Substitutions in an antibody Fv against a HEPN domain-containing protein

The target is a HEPN domain-containing protein from Liquorilactobacillus satsumensis.

Target sequence: MEEKNYYLERAGIYRDGAQNAIELAAAGNLYTATLIFTSIKKASASELKKNTTNKAYHELLLKISESVEDKQELLNELGNIRQSCRNFIATFNKG

Starting Fv, numbered sequentially along each chain: VH: EVQLVESGGGLVQPGGSLRLSCAASGFTFSSSFMVWVRQAPGKGLEWVAFINSSGSSTYYADTMKGRFTISRDNSKNTLYLQMNSLRAEDTAVYYCTRNFLNENQFSVWGQGTLVTVSS VL: DIQMTQSPSSLSASVGDRVTITCSASSSVNIYYWYQQKPGKSPKPWIYRASKLVSGVPSRFSGSGSGTDFTLTISSLQPEDFATYYCQHLYIFFWTFGQGTKVEIK

Here is the predicted structure of the unmutated complex.
């Protein structure tokens, strides 16, 4: 219960962060969208340094932290993060 | 000329409830991400809550756990903070402001609305 | 869970003095802001991206730093500069403030 809530909450934060950055980029605020993207990457990398026993969550963090910081790919990378988070949440709820 | 005007503050007893409002003008409210920040008398700034542009995603500081609800009505350009189970330590000036601004744009903070929780 | 610690918590200085305020984060950060707040007024954004001045901020203000340590400097303190200054970190969409530094004029 408590551990399940943790992973779902964290994945939701990363999903919502990516969604918020996408919305900002669409509104022309590429600067702030990039800052949020960088913050998401740093947060996931920092969380990887902590020992997690959930394999699926660890793999999600790896995907997020390894996202490419490239202005021309920003929307694609954010979309991939959002979708990876959605997939994790959907699979985690089934199990 | 961006404006944010907070209202709904007042004197309330411990355990009581208040609903704060923040009226927005001079920008596209429905595209903006909003936060509440509070400041106890003589103390520092403390982030309270966040809401995304549609209202579909909300987050709270741990100290507001289960007691406060942020919401918005985009048709009225208004942000809300419902505060329940108020305590003396919730006494503060409450500000609304925008999250995530362009490099050359910075949020104007309103004057705030004072909430006093006292017997 | 990034904490921001400002130093000093208060200081008293004379007009013309050089004033330096520091802010330390518990881990490395990329998104960093400073605010100025005068008594009885709401906070005003002052410095963004650690070093860039908000439009209208006097050039006597400067910001610097990276990683975990950041500074706000006033090269020659003026009477209108006494205020409380806050550093702020943006973590995804969460805000964390330092506790503030009150600058008073002797």
């Amino acid at each position: 219960m408590e551990e399940k809530n943790y992973y779902l909450e964290r994945a939701g934060i990363y999903r919502d962060g990516a969604q918020n950055a996408i919305e900002l980029a669409a509104a022309g605020n590429l600067y702030t969208a990039t800052l949020i993207f960088t913050s998401i990457k740093k947060a996931s990398a920092s969380e990887l340094k902590k020992n997690t026993t959930n394999k699926a969550y660890h793999e999600l963090l790896l995907k997020i932290s390894e996202s490419v910081e490239d202005k021309q790919e920003l929307l694609n990378e954010l979309g991939n993060i959002r979708q990876s988070c959605r997939n994790f949440i959907a699979t985690f709820n089934k199990g | 000329e961006v404006q944010l005007v907070e209202s709904g503050g007042g004197l309330v007893q411990p355990g009581g409830s208040l609903r704060l409002s923040c009226a927005a003008s001079g920008f596209t409210f429905s595209s903006s991400f909003m936060v509440w920040v509070r400041q106890a008398p003589g103390k520092g700034l403390e982030w309270v809550a966040f809401i995304n542009s549609s209202g579909s995603s909300t987050y709270y500081a741990d100290t507001m756990k289960g007691r406060f609800t942020i919401s918005r009505d985009n048709s009225k350009n208004t942000l809300y903070l419902q505060m329940n189970s108020l305590r003396a330590e919730d006494t503060a000036v409450y500000y609304c402001t925008r999250n995530f601004l362009n490099e050359n744009q910075f949020s104007v903070w309103g004057q705030g609305t004072l909430v006093t929780v006292s017997s | 869970d990034i904490q921001m610690t400002q130093s000093p918590s208060s200081l008293s200085a004379s007009v013309g003095d050089r004033v330096t305020i520091t802010c330390s984060a518990s881990s490395s950060v990329n998104i960093y802001y400073w605010y100025q707040q005068k008594p009885g007024k709401s906070p005003k954004p002052w410095i963004y991206r650690a070093s860039k001045l908000v439009s209208g901020v006097p050039s006597r203000f400067s910001g610097s730093g990276s990683g975990t340590d950041f500074t706000l400097t006033i090269s020659s303190l003026q009477p209108e500069d006494f205020a409380t200054y806050y550093c702020q970190h943006l973590y995804i969409f969460f805000w964390t403030f330092g506790q503030g530094t009150k600058v008073e004029i002797k």

All structures and binding changes here come from computational predictions, not measurements.

Q: The first candidate combines VH Phe33→Tyr, VL Tyr91→Leu and VL Phe93→Trp. Phe33 packs against target Asn20, Glu23 and Leu24; Tyr91 hydrogen-bonds to target Arg10 and touches Ala43; Phe93 covers target Ile13, Asp16 and Gly17. What happens?

A: Predicted binding is greatly reduced, and the starting design remains the baseline. The complex cannot be placed reliably, and no single substitution can be blamed.

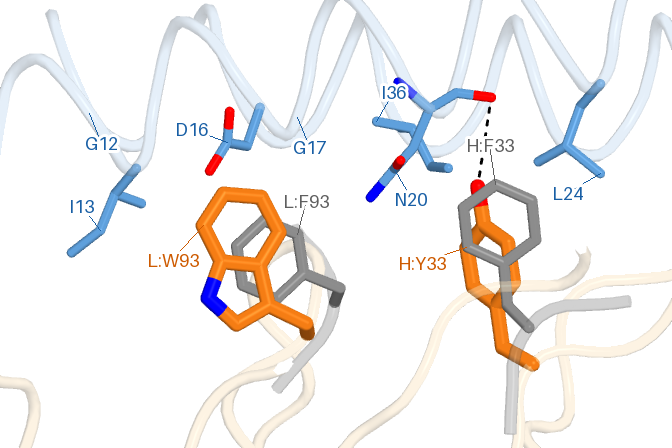
VL Phe93→Trp and VH Phe33→Tyr near target Ile13, Asp16, Asn20 and Leu24, with old side chains gray, new ones orange and target residues blue. Dashes in these pictures mark polar contacts in a single prediction; the discussion ignores those that don't recur across predictions.

Q: VL Ile31, in CDR-L1, rests against target Leu35. How does Ile31→Ala fare?

A: It is predicted to be deleterious and is dropped. Alanine hardly reaches Leu35, and neighboring VL Asn30 loses its hydrogen bond to target Lys42. The small side chain probably leaves too much of the leucine uncovered.

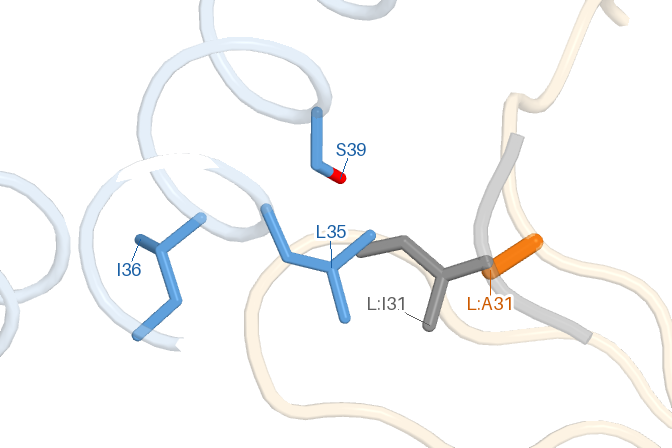
VL Ile31→Ala with target Leu35, Ile36 and Ser39.

Q: VL Phe94, in CDR-L3, contacts target Ile13. What does Phe94→Leu do?

A: The change is predicted to be neutral, so the baseline stands. Leucine makes no lasting target contact, while VH Lys65 gains a salt bridge to target Glu9. The ring's contact may be dispensable, or its loss offset.

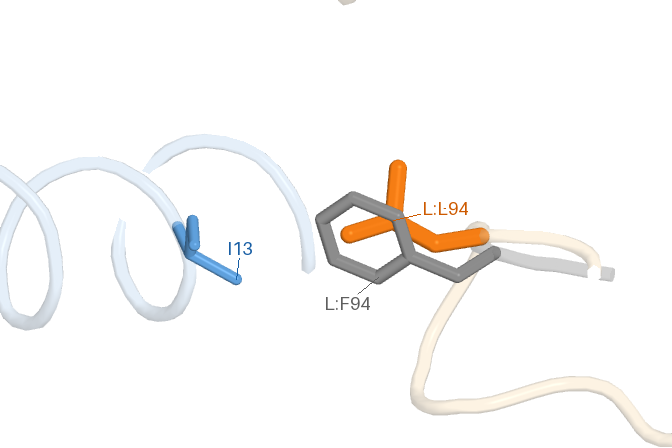
VL Phe94→Leu with target Ile13.

Q: VH Phe33, in CDR-H1, spans target Asn20, Glu23 and Leu24. What follows from Phe33→Ile?

A: The candidate is inferior by the score and is set aside. Isoleucine retains only Asn20, and VH Phe100 loses its packing on target Ile36. A shorter, branched side chain seems unable to span this stretch of helix.

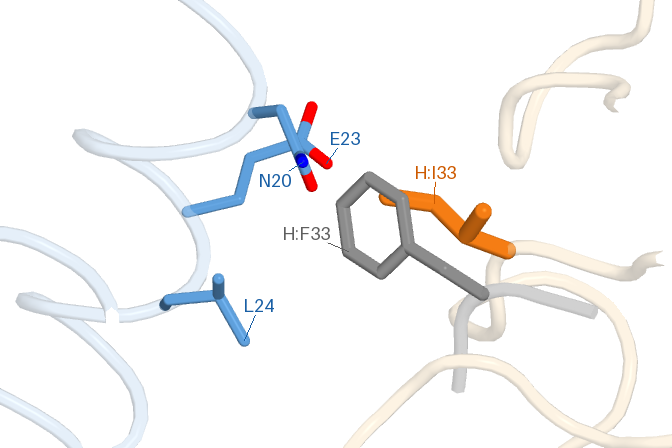
VH Phe33→Ile with target Asn20, Glu23 and Leu24.

Q: VH Ser57, in CDR-H2, hydrogen-bonds to target Asp16. What is the effect of Ser57→Leu?

A: Predicted binding is essentially unchanged, and serine stays. Leucine packs against Asp16 instead, while hydrogen bonds elsewhere rearrange. The serine's bond is apparently replaceable.

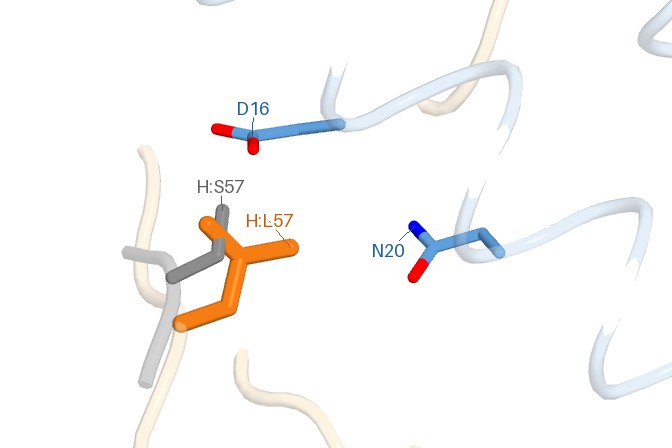
VH Ser57→Leu with target Asp16 and Asn20.

Q: VH Phe33 lies on target Asn20, Glu23 and Leu24, VH Glu103 on target Tyr31, and VL Tyr91 meets target Arg10 and Ala43. How do Phe33→Leu, Glu103→Lys and Tyr91→Arg fare together?

A: They are strongly disfavored by the calculation, and none is kept. Leu33 holds only Leu24, Lys103 has no consistent partner, and Arg91 keeps Ala43 but loses the bond to Arg10. Placing arginine near arginine may add repulsion, though the three effects cannot be separated.

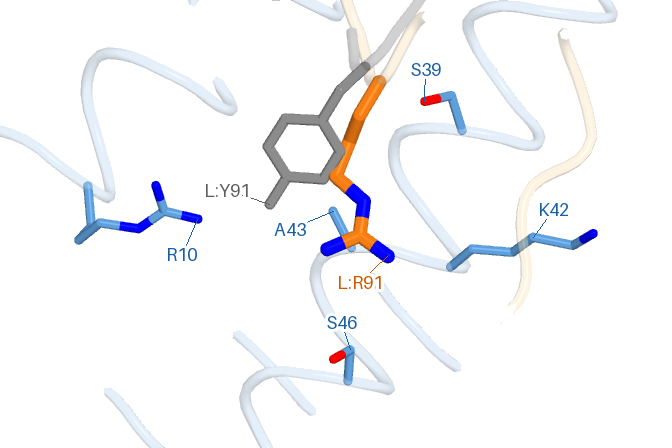
VL Tyr91→Arg with target Arg10, Lys42, Ala43 and Ser46.

Q: VL Ile92, in CDR-L3, nestles against target Tyr14, Ile40 and Ala43, and its backbone hydrogen-bonds to target Ser39. What does Ile92→Leu do?

A: Predicted binding is reduced, so isoleucine stays. Leucine touches Ser39 and Ile40 but gives up Tyr14, Ala43 and the backbone bond, and VL Tyr91 loses target Arg10. The two side chains are isomers, which suggests that shape matters here.

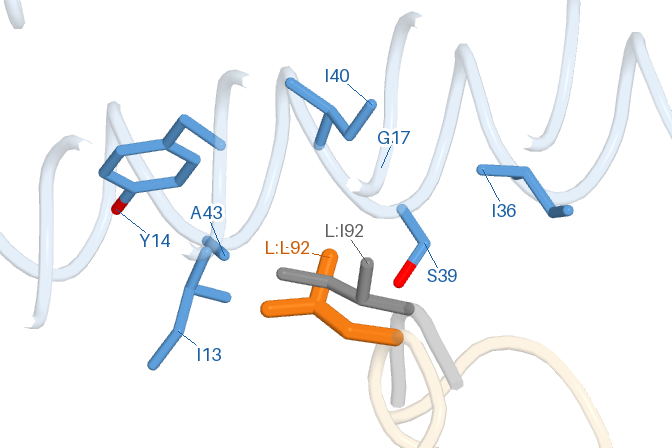
VL Ile92→Leu with target Tyr14, Ser39, Ile40 and Ala43.

Q: VH Phe50, in CDR-H2, only grazes target Asn20. What comes of Phe50→Met?

A: It is predicted to be neutral and is not adopted. Methionine likewise just brushes Asn20, so another sizable nonpolar side chain appears to serve about equally well.

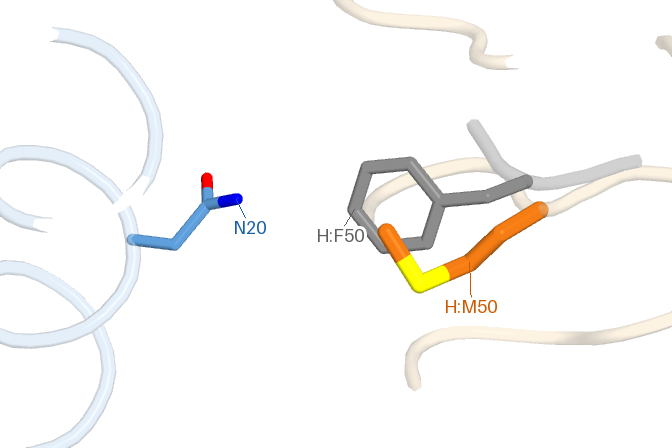
VH Phe50→Met with target Asn20.

Q: VL Asn30, in CDR-L1, touches target Thr38 and Lys42 and hydrogen-bonds to the lysine. How does Asn30→Ile fare?

A: It is predicted to be beneficial and becomes the baseline. Isoleucine gives up the hydrogen bond but packs along target Leu35, Thr38, Ser39 and Lys42, and the VH Phe100 backbone gains a bond to target Asn29. Broader nonpolar coverage of the helix probably outweighs the lost polar contact.

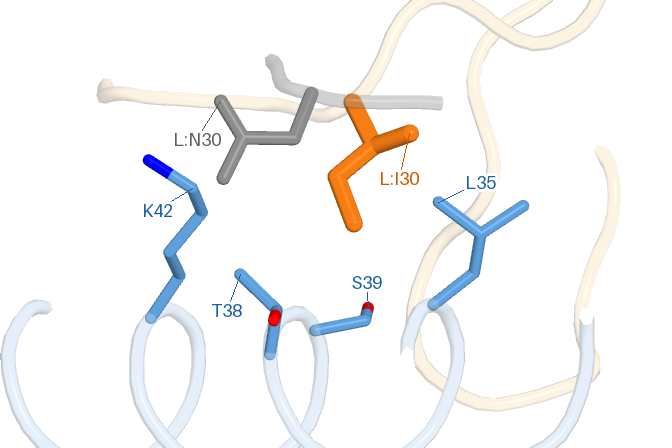
VL Asn30→Ile with target Leu35, Thr38, Ser39 and Lys42.

Q: VL Phe93, in CDR-L3, lies across target Ile13, Asp16 and Gly17. What happens with Phe93→Pro?

A: Predicted binding is sharply reduced, and the baseline holds. Proline scarcely meets Ile13, and the backbone bond from VL Ile92 to target Ser39 disappears. Proline likely both lacks the reach and distorts the loop.

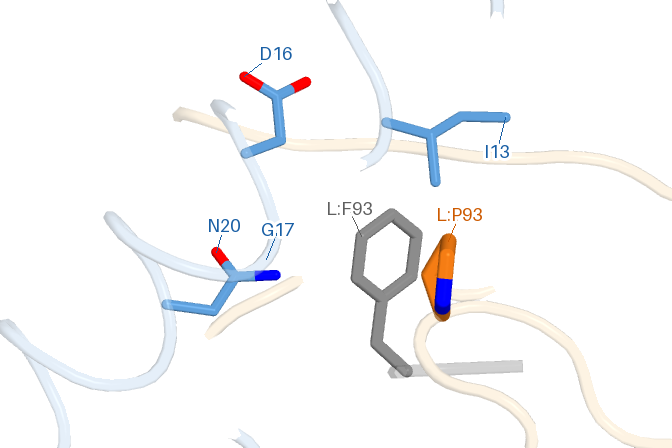
VL Phe93→Pro with target Ile13, Asp16 and Gly17.

Q: VH Phe100, in CDR-H3, sits against target Leu24, Thr32 and Ile36, with a backbone bond to target Asn29. What does Phe100→Tyr do?

A: The candidate is superior by the score and is carried forward alongside VL Ile30. Tyrosine keeps those contacts and adds target Asn20, while VL Tyr32 gains packing on target Leu35. The hydroxyl plausibly extends the ring toward a polar edge without sacrificing the hydrophobic fit.

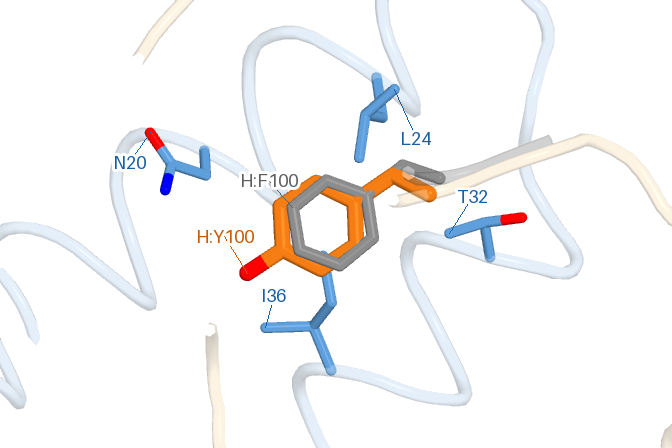
VH Phe100→Tyr with target Asn20, Leu24, Thr32 and Ile36.

Q: In this baseline, VH Phe33 packs against target Asn20 and Leu24. What is the effect of Phe33→Tyr alone?

A: It is predicted to be strongly deleterious and is not kept. Tyrosine holds Asn20 but loses Leu24, and hydrogen bonds vanish from VH Leu101 to target Thr32, VL Leu90 to target Ser39 and VL Tyr91 to target Arg10. In these surroundings, fitting the hydroxyl may unsettle both chains.

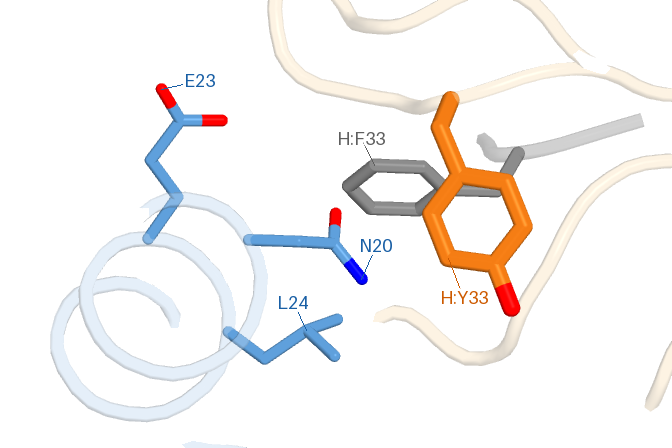
VH Phe33→Tyr with target Asn20, Glu23 and Leu24.

Q: VH Phe33 touches target Asn20 and Leu24, VL Phe93 covers target Ile13, Asp16 and Gly17, and VL Phe94 meets Ile13. How do Phe33→Tyr, Phe93→Met and Phe94→Tyr fare together?

A: Predicted binding is improved, and all three enter the baseline. Tyr33 now keeps both Asn20 and Leu24 and hydrogen-bonds to Glu23. Met93 packs on Ile13 and Asp16, and Tyr94 on Ile13. Since Tyr33 alone is disfavored, the VL changes may let it settle differently, but neither is isolated and the credit belongs to the combination.

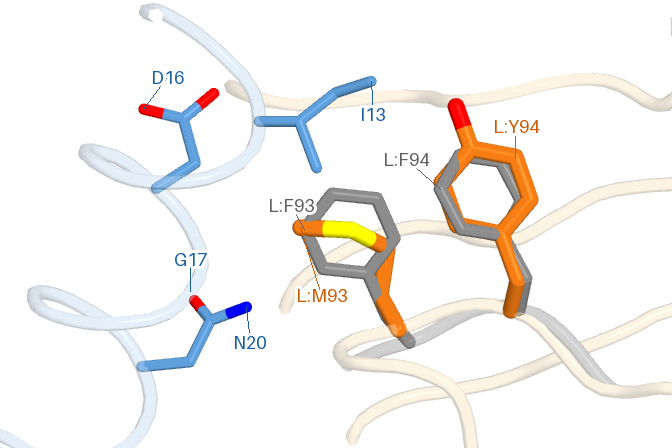
VL Phe93→Met and Phe94→Tyr with target Ile13, Asp16 and Gly17.

Q: VH Tyr100 contacts target Asn20, Leu24, Asn29, Thr32 and Ile36; VL Ile30 lines target Leu35, Thr38, Ser39 and Lys42; VL Arg49 rests on target Tyr31. What follows from Tyr100→Pro, Ile30→Thr and Arg49→Pro?

A: The set is disfavored by the calculation and is dropped. The Fv shifts on the target: Pro100 makes no stable contact, Thr30 keeps only Thr38 and Ser39, and Pro49 meets Leu35 instead of Tyr31. Lost packing is a likely cause, though each substitution's share is unknown.

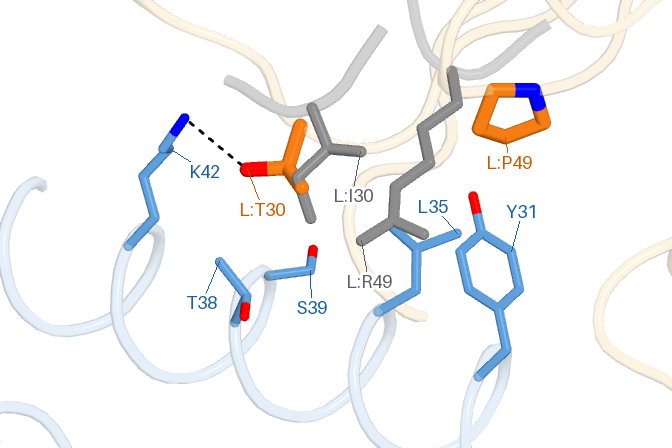
VL Ile30→Thr and Arg49→Pro with target Tyr31, Leu35, Thr38, Ser39 and Lys42.

Q: VL Ile92 now packs against target Ile13, Tyr14, Ser39 and Ile40, with its backbone bonded to Ser39. What does Ile92→Thr do?

A: Predicted binding is greatly reduced, and isoleucine is retained. No dependable arrangement of the complex emerges, so new contacts cannot be described. Threonine keeps the branching but is smaller and polar, presumably a poor match for this largely hydrophobic site.

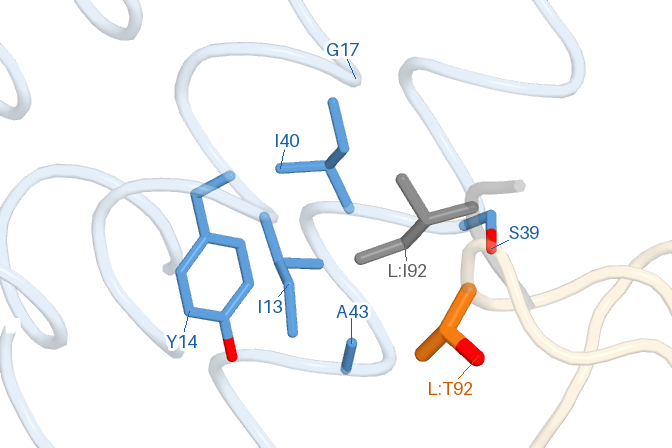
VL Ile92→Thr, overlaid on the baseline's pose, with target Ile13, Tyr14, Ser39 and Ile40.

Q: VH Phe50 makes only glancing contact with target Asn20. How does Phe50→Asn fare?

A: It is far inferior by the score, and the baseline stands. Asparagine has no steady hold on the target, and VH Tyr33 loses target Asn20, Glu23 and Leu24. Given that methionine is tolerated, nonpolar bulk at position 50 probably supports residue 33 from within the Fv.

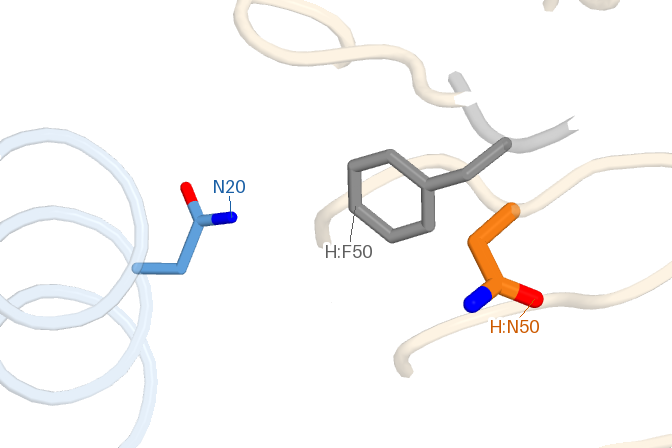
VH Phe50→Asn with target Asn20.

The best design overall carries VH Phe33→Tyr and Phe100→Tyr with VL Asn30→Ile, Phe93→Met and Phe94→Tyr. Its interface is modelled with confidence, and its predicted binding is greatly improved over the start.

Final sequence: VH: EVQLVESGGGLVQPGGSLRLSCAASGFTFSSSYMVWVRQAPGKGLEWVAFINSSGSSTYYADTMKGRFTISRDNSKNTLYLQMNSLRAEDTAVYYCTRNYLNENQFSVWGQGTLVTVSS VL: DIQMTQSPSSLSASVGDRVTITCSASSSVIIYYWYQQKPGKSPKPWIYRASKLVSGVPSRFSGSGSGTDFTLTISSLQPEDFATYYCQHLYIMYWTFGQGTKVEIK

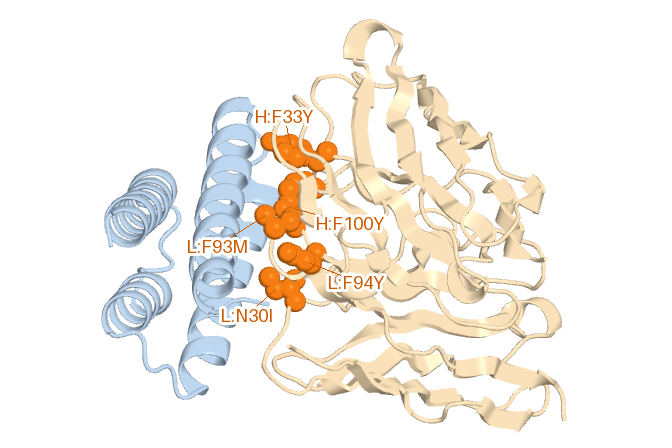
The final complex, with the target pale blue, the Fv pale orange and side chains that differ from the start as orange spheres.

For this target, the predictions favor close nonpolar packing on its helices, bordered by hydrogen bonds. VL 92 wants isoleucine against target Tyr14 and Ile40, with its backbone bonded to Ser39. Isoleucines at VL 30 and, by inference, VL 31 suit the surface around target Leu35. VH 100 favors tyrosine across target Asn20, Leu24, Thr32 and Ile36. VH 33 does best with an aromatic ring on target Asn20 and Leu24, with tyrosine favored only alongside VL Met93 and Tyr94, which cover target Ile13. VH 50 seems to need nonpolar bulk, while VH 57 and VL 94 each tolerate leucine.

The predictions argue against leucine or threonine at VL 92, alanine at VL 31, proline at VL 93, isoleucine at VH 33 and asparagine at VH 50. They also caution against judging a residue by its direct contacts alone, or apart from the substitutions that accompany it.